# Mutating a minibinder against a Streptomyces response regulator transcription factor

Target sequence: MRAGGSKTEQRDSLDGASPPGLKMLTEREREVLLLLADGPDNRTLARDLGIAERTVRAHLASINHKLGVQSRLQAGLLAVRHRMELSPE

Starting binder sequence: MSEEEYFRSRGYLRVEFIVPNSEDADPYQRVLLRLLRKFNLGEGLSAREENGNTYVRVYLKPEDLEEIKRFLEKHGIKLAKREGKNFVFDFRRQ

Co-folded model of the target and the binder:
């Protein structure tokens, strides 16, 4: 069976390129990271998660640290690139 | 085989987006992320930062190019440069 060109081609998708920090994220941090792929501001994140904006900022700082990135844009880009790993279904 | 060679051998176009850095969410970052999701451009995506800007590179199918250009033009972003199968959209020039 050949899927041809599918992003699910493991060897061609470079699965080994995932930042190791993706496995270090807490369940809550993974939820936040997935939301970052939509480019929300902190007020929107806080509302959707039911938490204070300062708590959102703390989650973002932890995510950036664990993923080795310096900005929310870079974190959002990683969420886009690794969507399959973050959301297996 | 390098990632670029892989996509080039399958006829994909190399597209780069230049986005100014911001510590807060801003509309252009949201436009870019929505585009990447809409066209499923995560495979082969890479990014680097330089001099206050983020340079995001993707590979896209040639048949998607015109729709992507229309999407970006709707948001005020026009093609800045083309060299063969290499395209640059510069979010800073608005």
């Amino acid at each position: 069976m050949r899927a041809g060109g599918s992003k699910t081609e493991q060897r061609d998708s470079l699965d080994g390129a995932s930042p190791p920090g993706l496995k270090m994220l807490t369940e809550r941090e993974r939820e936040v990271l997935l939301l970052l792929a939509d480019g929300p501001d902190n007020r929107t994140l806080a509302r959707d998660l039911g938490i204070a904006e300062r708590t959102v900022r703390a989650h973002l700082a932890s995510i950036n640290h664990k993923l080795g990135v310096q900005s929310r844009l870079q974190a959002g880009l990683l969420a886009v690139r690794h969507r399959m790993e973050l959301s297996p279904e | 085989m390098s990632e670029e060679e892989y996509f080039r051998s399958r006829g994909y176009l190399r597209v780069e987006f230049i986005v100014p850095n911001s510590e807060d969410a801003d509309p252009y970052q949201r436009v870019l992320l929505r585009l990447l999701r809409k066209f499923n451009l995560g495979e082969g995506l890479s990014a680097r930062e330089e001099n206050g800007n983020t340079y995001v590179r993707v590979y896209l199918k040639p048949e998607d190019l015109e729709e992507i250009k229309r999407f970006l033009e709707k948001h005020g972003i026009k093609l800045a440069k083309r060299e063969g199968k290499n395209f640059v959209f510069d979010f800073r020039r608005q």

None of these binders was made or tested; all structures and binding effects are computed predictions.

## Round 1: L to D at position 33

The starting design was the first template, meaning the best design so far. Its L33, in helix 2, rested against target G39, L73, G76 and L77. With D in its place, the binder was predicted to bind far worse than the template.

No reliable bound arrangement emerged. A short, charged side chain was probably a poor fit for this nonpolar patch, where it would lose water without gaining a partner.

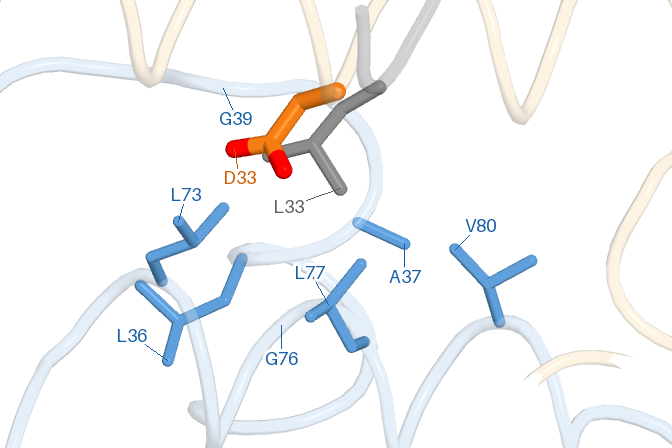
L to D at position 33 near target G39, L73, G76 and L77, with the old side chain gray, the new one orange and target residues blue. Throughout, dashed lines are the polar contacts of just the one model drawn; the text follows the consensus of the predictions, so the two can differ.

## Round 2: E to S at position 43

Binder E43 sat in a loop and made no lasting contact with the target. Introducing S brought no real shift in predicted binding, and the template stayed.

S43 found no partner either, so there was apparently little to lose here.

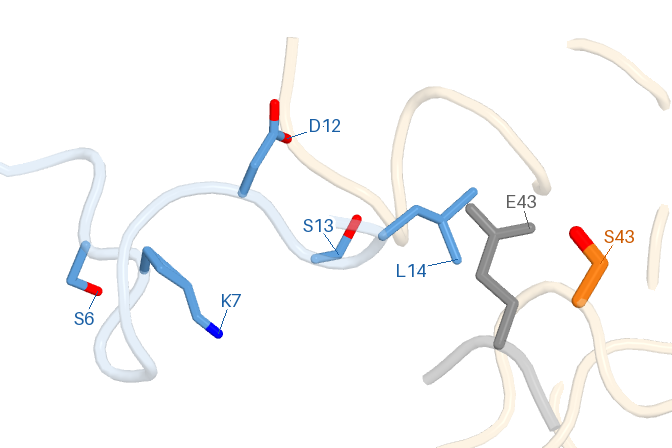
E to S at position 43, with target D12, S13 and L14.

## Round 3: L to A at position 33 and G to R at position 44

Binder L33 covered the patch around target L73 and G76, while loop residue G44 only grazed target R81. With both mutations, predicted binding ended up far worse.

A33 touched only target D38, and R44 still just grazed R81. The binder moved, bringing its N21 against target S71 and breaking the salt bridge from its E3 to R81. Lost leucine bulk was a plausible cause, though the mutations were not separated.

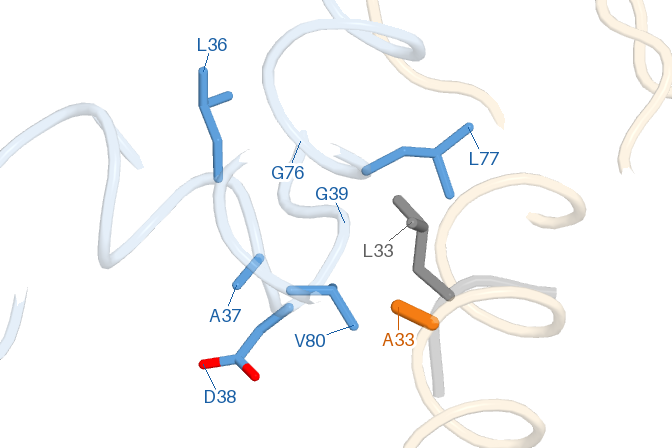
L to A at position 33, with target D38, G39, G76 and L77.

## Round 4: R to H at position 30 and E to M at position 43

Binder R30, in helix 2, lay against target G39, and E43 had no steady partner. With H and M in place, the model underperformed the template by a wide margin.

H30 kept G39 and hydrogen-bonded to the backbone of target D38, while M43 stayed unengaged. The binder shifted and lost its E3 salt bridge. Since position 43 had tolerated S, suspicion fell on H30, without proof.

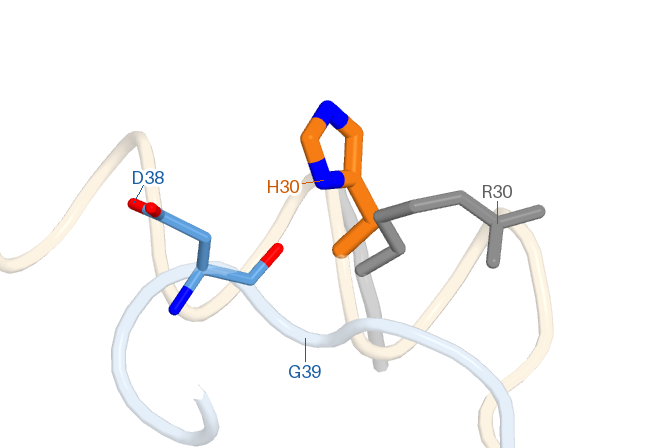
R to H at position 30, with target D38 and G39.

## Round 5: V to I at position 56

Binder V56, in strand 3, touched target L77. Introducing I left predicted binding essentially unchanged, and V was kept.

I56 made the same contact. Both residues are branched and nonpolar, and the extra carbon seemed to add nothing.

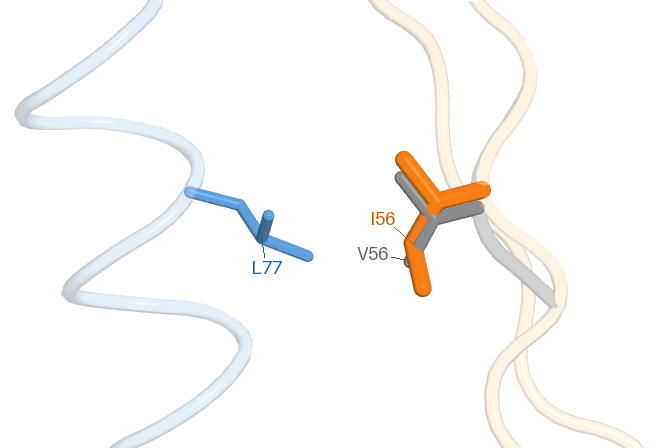
V to I at position 56, with target L77.

## Round 6: G to W at position 44

Binder G44 had only glancing contact with target R81. As for putting W there, the binder ended up with about the same predicted affinity, so the template stood.

The large ring still only brushed R81. The binder moved, losing the E3 salt bridge and the contact between its L45 and target L77, which suggested that neither was essential.

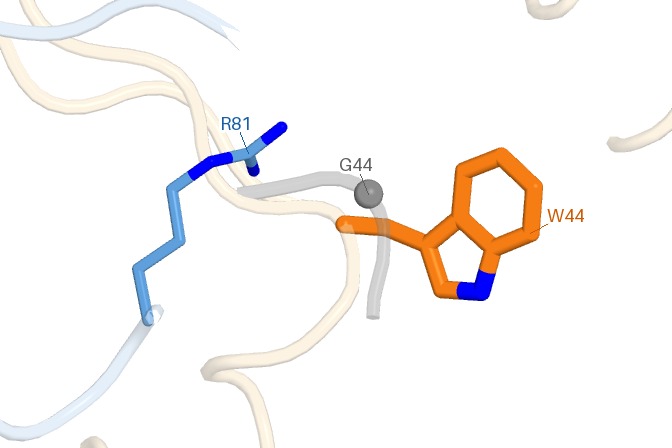
G to W at position 44 beside target R81, with the old binder laid onto the new pose.

## Round 7: V to T at position 19 and E to F at position 23

Binder V19, in strand 1, leaned on target L73, while loop residue E23 had no regular contact. With T and F in place, the binder was predicted to underperform the template.

T19 scarcely reached L73, and F23 gained no partner. Trading a methyl for a hydroxyl may have weakened the nonpolar contact, although F23 could also have contributed.

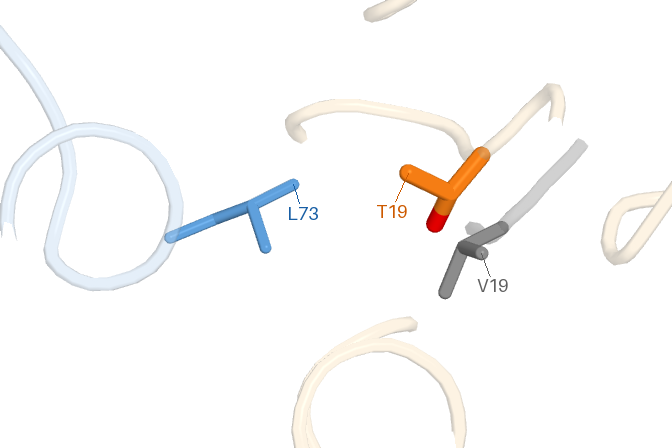
V to T at position 19, with target L73.

## Round 8: L to K at position 33

Binder L33 spanned target G39, L73, G76 and L77. Introducing K produced a steep decline in predicted binding.

K33 retained only G39 and brought its positive charge close to target R72. Repulsion may have added to the damage, but the thread shared with D and A was the loss of leucine's nonpolar fit.

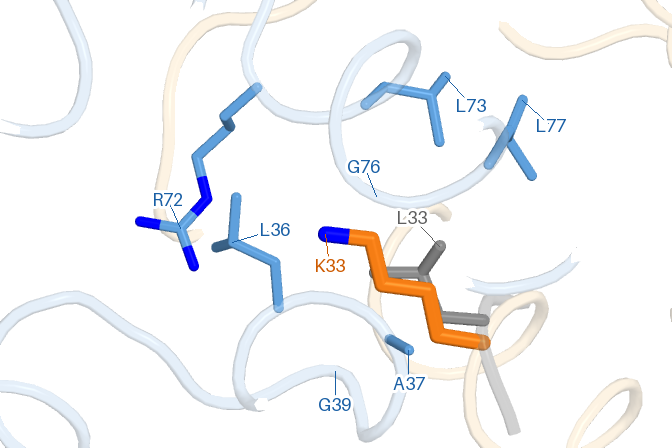
L to K at position 33, with target G39, R72, L73, G76 and L77.

## Round 9: R to Y at position 30

Binder R30 rested on target G39. With Y instead, the binder ended up binding worse in the prediction.

Y30 lay along target G39, P40 and D41 and hydrogen-bonded to target R72, so the contacts did not explain the decline. Like H, it may have suited this acid-flanked loop less well than a flexible, positive arginine.

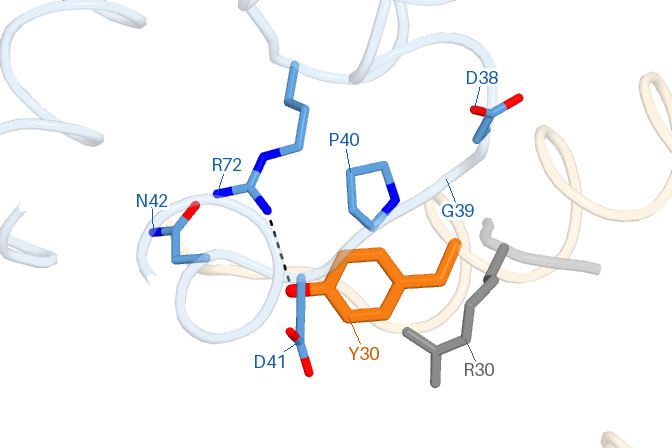
R to Y at position 30, with target G39, P40, D41 and R72.

## Round 10: E to N at position 43

Binder E43 had no firm hold on the target. With N in place, the modelled binder roughly matched the template, which was retained.

N43 merely skimmed target R81, consistent with a position at the fringe of the interface.

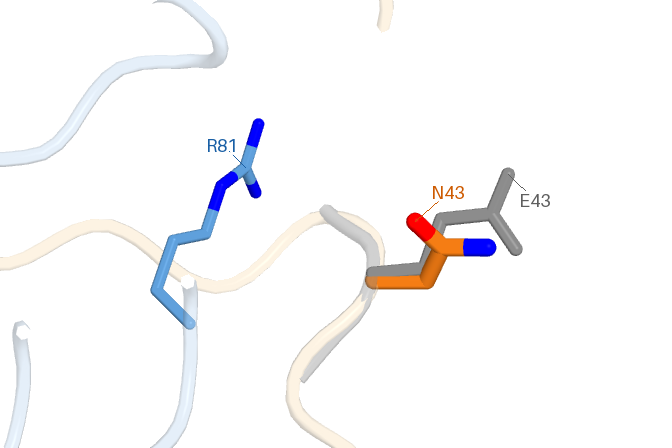
E to N at position 43 beside target R81, with the old binder laid onto the new pose.

## Round 11: Q to E at position 29 and E to L at position 49

Binder Q29, in helix 2, touched target L73. Binder E49, in strand 2, lay against target Q74 and hydrogen-bonded to it. Introducing E and L gave no clear shift in predicted binding, and neither was carried forward.

E29 kept L73. L49 lost the hydrogen bond to Q74 but still touched it, and met target D12 through both packing and a backbone-to-backbone hydrogen bond. The mutations could each have been neutral, or could have cancelled out.

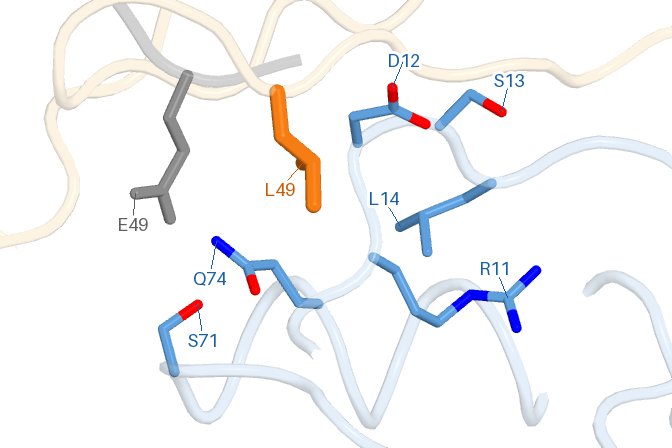
E to L at position 49, with target D12 and Q74.

## Round 12: E to V at position 49

Binder E49 again began with its contact and hydrogen bond to target Q74. As for V alone, the binder ended up with better predicted binding and became the new template.

V49 touched target D12 and Q74 and paired its backbone with that of D12. The binder resettled: its D26 formed a salt bridge with target R72, and its Q29 hydrogen-bonded to the backbone of target L73. The E3 salt bridge and the contact from binder L33 to target L77 disappeared.

L49 had made the same local contacts, so these alone did not explain the gain. Valine's preference for strands may have helped, though L had only been tried alongside another mutation.

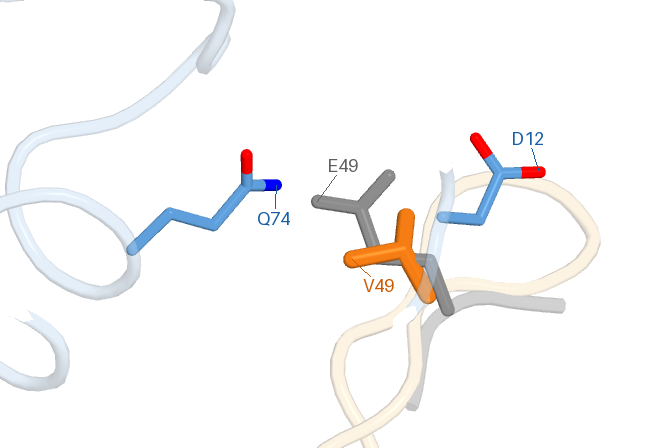
E to V at position 49 beside target D12 and Q74, with the old binder laid onto the new pose.

## Round 13: Q to Y at position 29

Binder Q29 now both touched target L73 and hydrogen-bonded to its backbone. With Y in place, predicted binding fell far below the template's.

Y29 contacted target G39, R72 and L73 and hydrogen-bonded to the backbone of target P40 instead. Binder E3 regained its salt bridge, but binder D26 lost hold of R72. The bulky ring probably disrupted a well-matched polar arrangement.

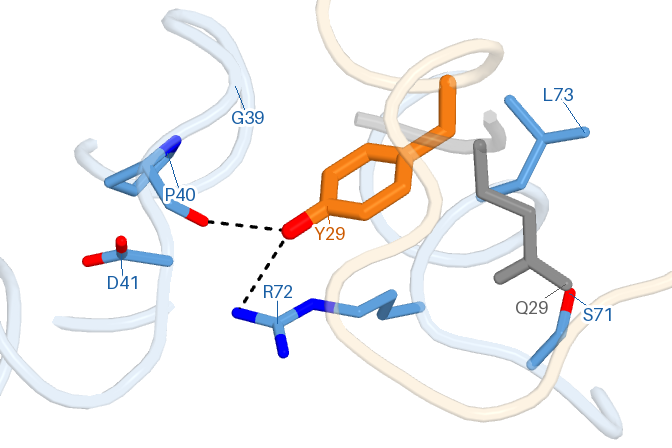
Q to Y at position 29, with target G39, P40, R72 and L73.

## Round 14: L to R at position 33

In this template, binder L33 met target G39, L73 and G76. Introducing R caused a large drop in predicted binding.

R33 hydrogen-bonded to the backbone of target L36 and A37 but left L73. Binder D24 picked up target D41 and N42, while the D26 salt bridge and Q29 hydrogen bond vanished. New polar contacts apparently could not replace leucine's fit.

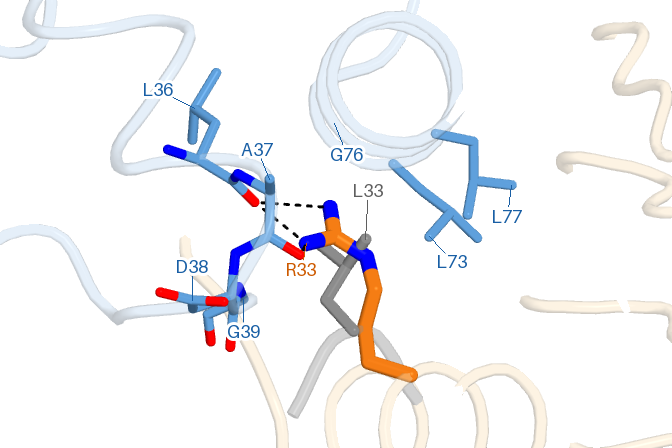
L to R at position 33, with target L36, A37, G39, L73 and G76.

## Round 15: R to W at position 37

Binder R37, in helix 2, formed a salt bridge with target D38 but sat near the like-charged target R83. With W there, the binder ended up about level in predicted binding, so R stayed.

W37 spread over target A37, D38, V80 and R83, and binder L36 reached V80. Meanwhile, binder V19 left target L73 and binder D26 left target R72. Gains on one side seemed to offset losses on the other.

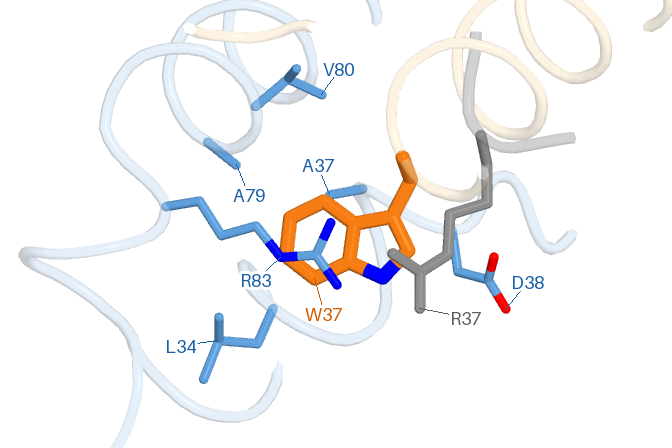
R to W at position 37, with target A37, D38, V80 and R83.

## Round 16: Q to Y at position 29 and S to E at position 46

Binder Q29 held the backbone of target L73, and binder S46, in strand 2, hydrogen-bonded to target D15. With Y and E in place, the binder was predicted to trail the template badly.

Y29 hydrogen-bonded to target P40 and R72 rather than L73, and E46 hardly touched D15, a fellow acid. Because Y29 alone had caused a large decline, the cost of E46 remained unknown.

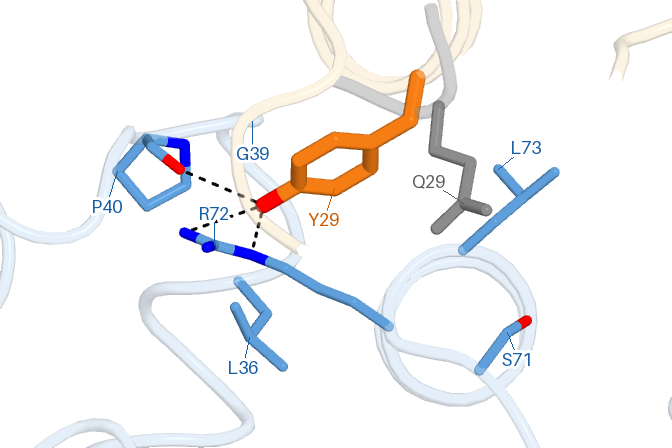
Q to Y at position 29, with target P40, R72 and L73.

## Round 17: D to E at position 26 and L to V at position 32

Both positions lay in binder helix 2, where D26 formed a salt bridge with target R72 and L32 touched target L73. Introducing E and V improved predicted binding, and this design became the template.

Both new residues kept the same partners, so the contacts offered no explanation. The longer, more helix-friendly glutamate may have reached R72 more comfortably, or the smaller valine may have fitted better beside L73. Neither was tried alone.

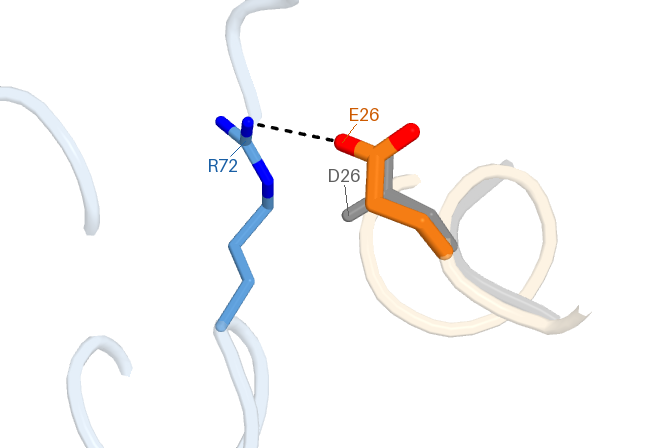
D to E at position 26, with target R72.

## Round 18: Q to L at position 29 and R to Q at position 34

Binder Q29 hydrogen-bonded to the backbone of target R72 and L73, and binder R34, also in helix 2, did so to target G39. As for the L and Q pair, predicted binding ended up far worse.

L29 still touched L73, but its side chain could not hydrogen-bond, and Q34 only brushed target D38 and G39. Binder N21 also lost its hydrogen bond to target Q74. The missing backbone anchors were a likely cause, with the blame impossible to divide.

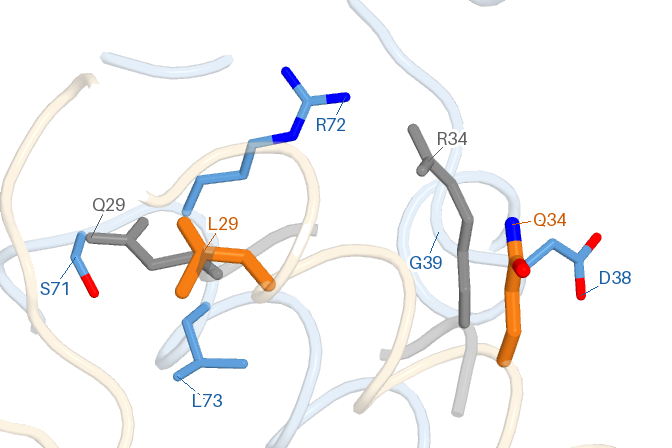
Q to L at position 29 and R to Q at position 34, with target D38, G39, R72 and L73.

## Round 19: L to E at position 33

Binder L33 still sat against target G39, L73 and G76. With E in place, the binder was expected to underperform the template severely.

E33 gave up L73 and G76 and formed a salt bridge with target R72, while binder E26 lost its own. Even a complementary charge seemed no substitute for covering the nonpolar patch.

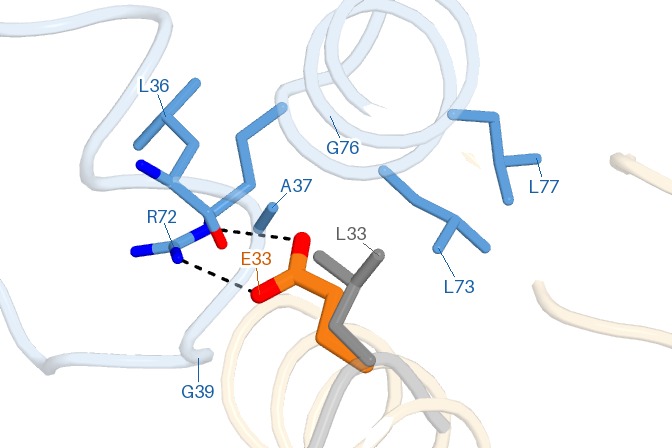
L to E at position 33, with target G39, R72, L73 and G76.

## The final design

The best design came from round 17 and carried E to V at position 49, D to E at position 26 and L to V at position 32. It was predicted to bind far better than the starting design, with a confidently modelled interface.

Final binder sequence: MSEEEYFRSRGYLRVEFIVPNSEDAEPYQRVVLRLLRKFNLGEGLSARVENGNTYVRVYLKPEDLEEIKRFLEKHGIKLAKREGKNFVFDFRRQ

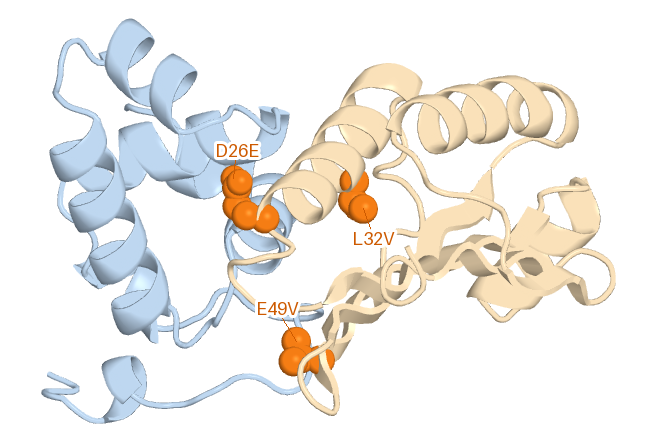
The final complex, with the target pale blue, the binder pale orange and the side chains that differ from the start as orange spheres.

## What this target wants

The predictions favored nonpolar cover for the target helix bearing L73, G76 and L77. Binder L33 was central, since every design that replaced it, whether with an acid, a base or alanine, fared far worse. Binder V19, V32 and T54 surrounded target L73, while binder L45 and V or I at position 56 met target L77.

Around that core, the models favored well-placed polar groups: an acid at binder position 26 for target R72, and Q29 and R34 for the target backbone. Arginine outperformed tyrosine at binder position 30. In strand 2, valine was favored at position 49, where it and binder A47 paired with the backbone of target D12 and L14. Binder positions 37, 43 and 44 accepted single substitutions without predicted gain.

The predictions argued against charge at binder position 33, against tyrosine at 29 or 30, and against new contacts that came at the expense of those with target R72 and L73.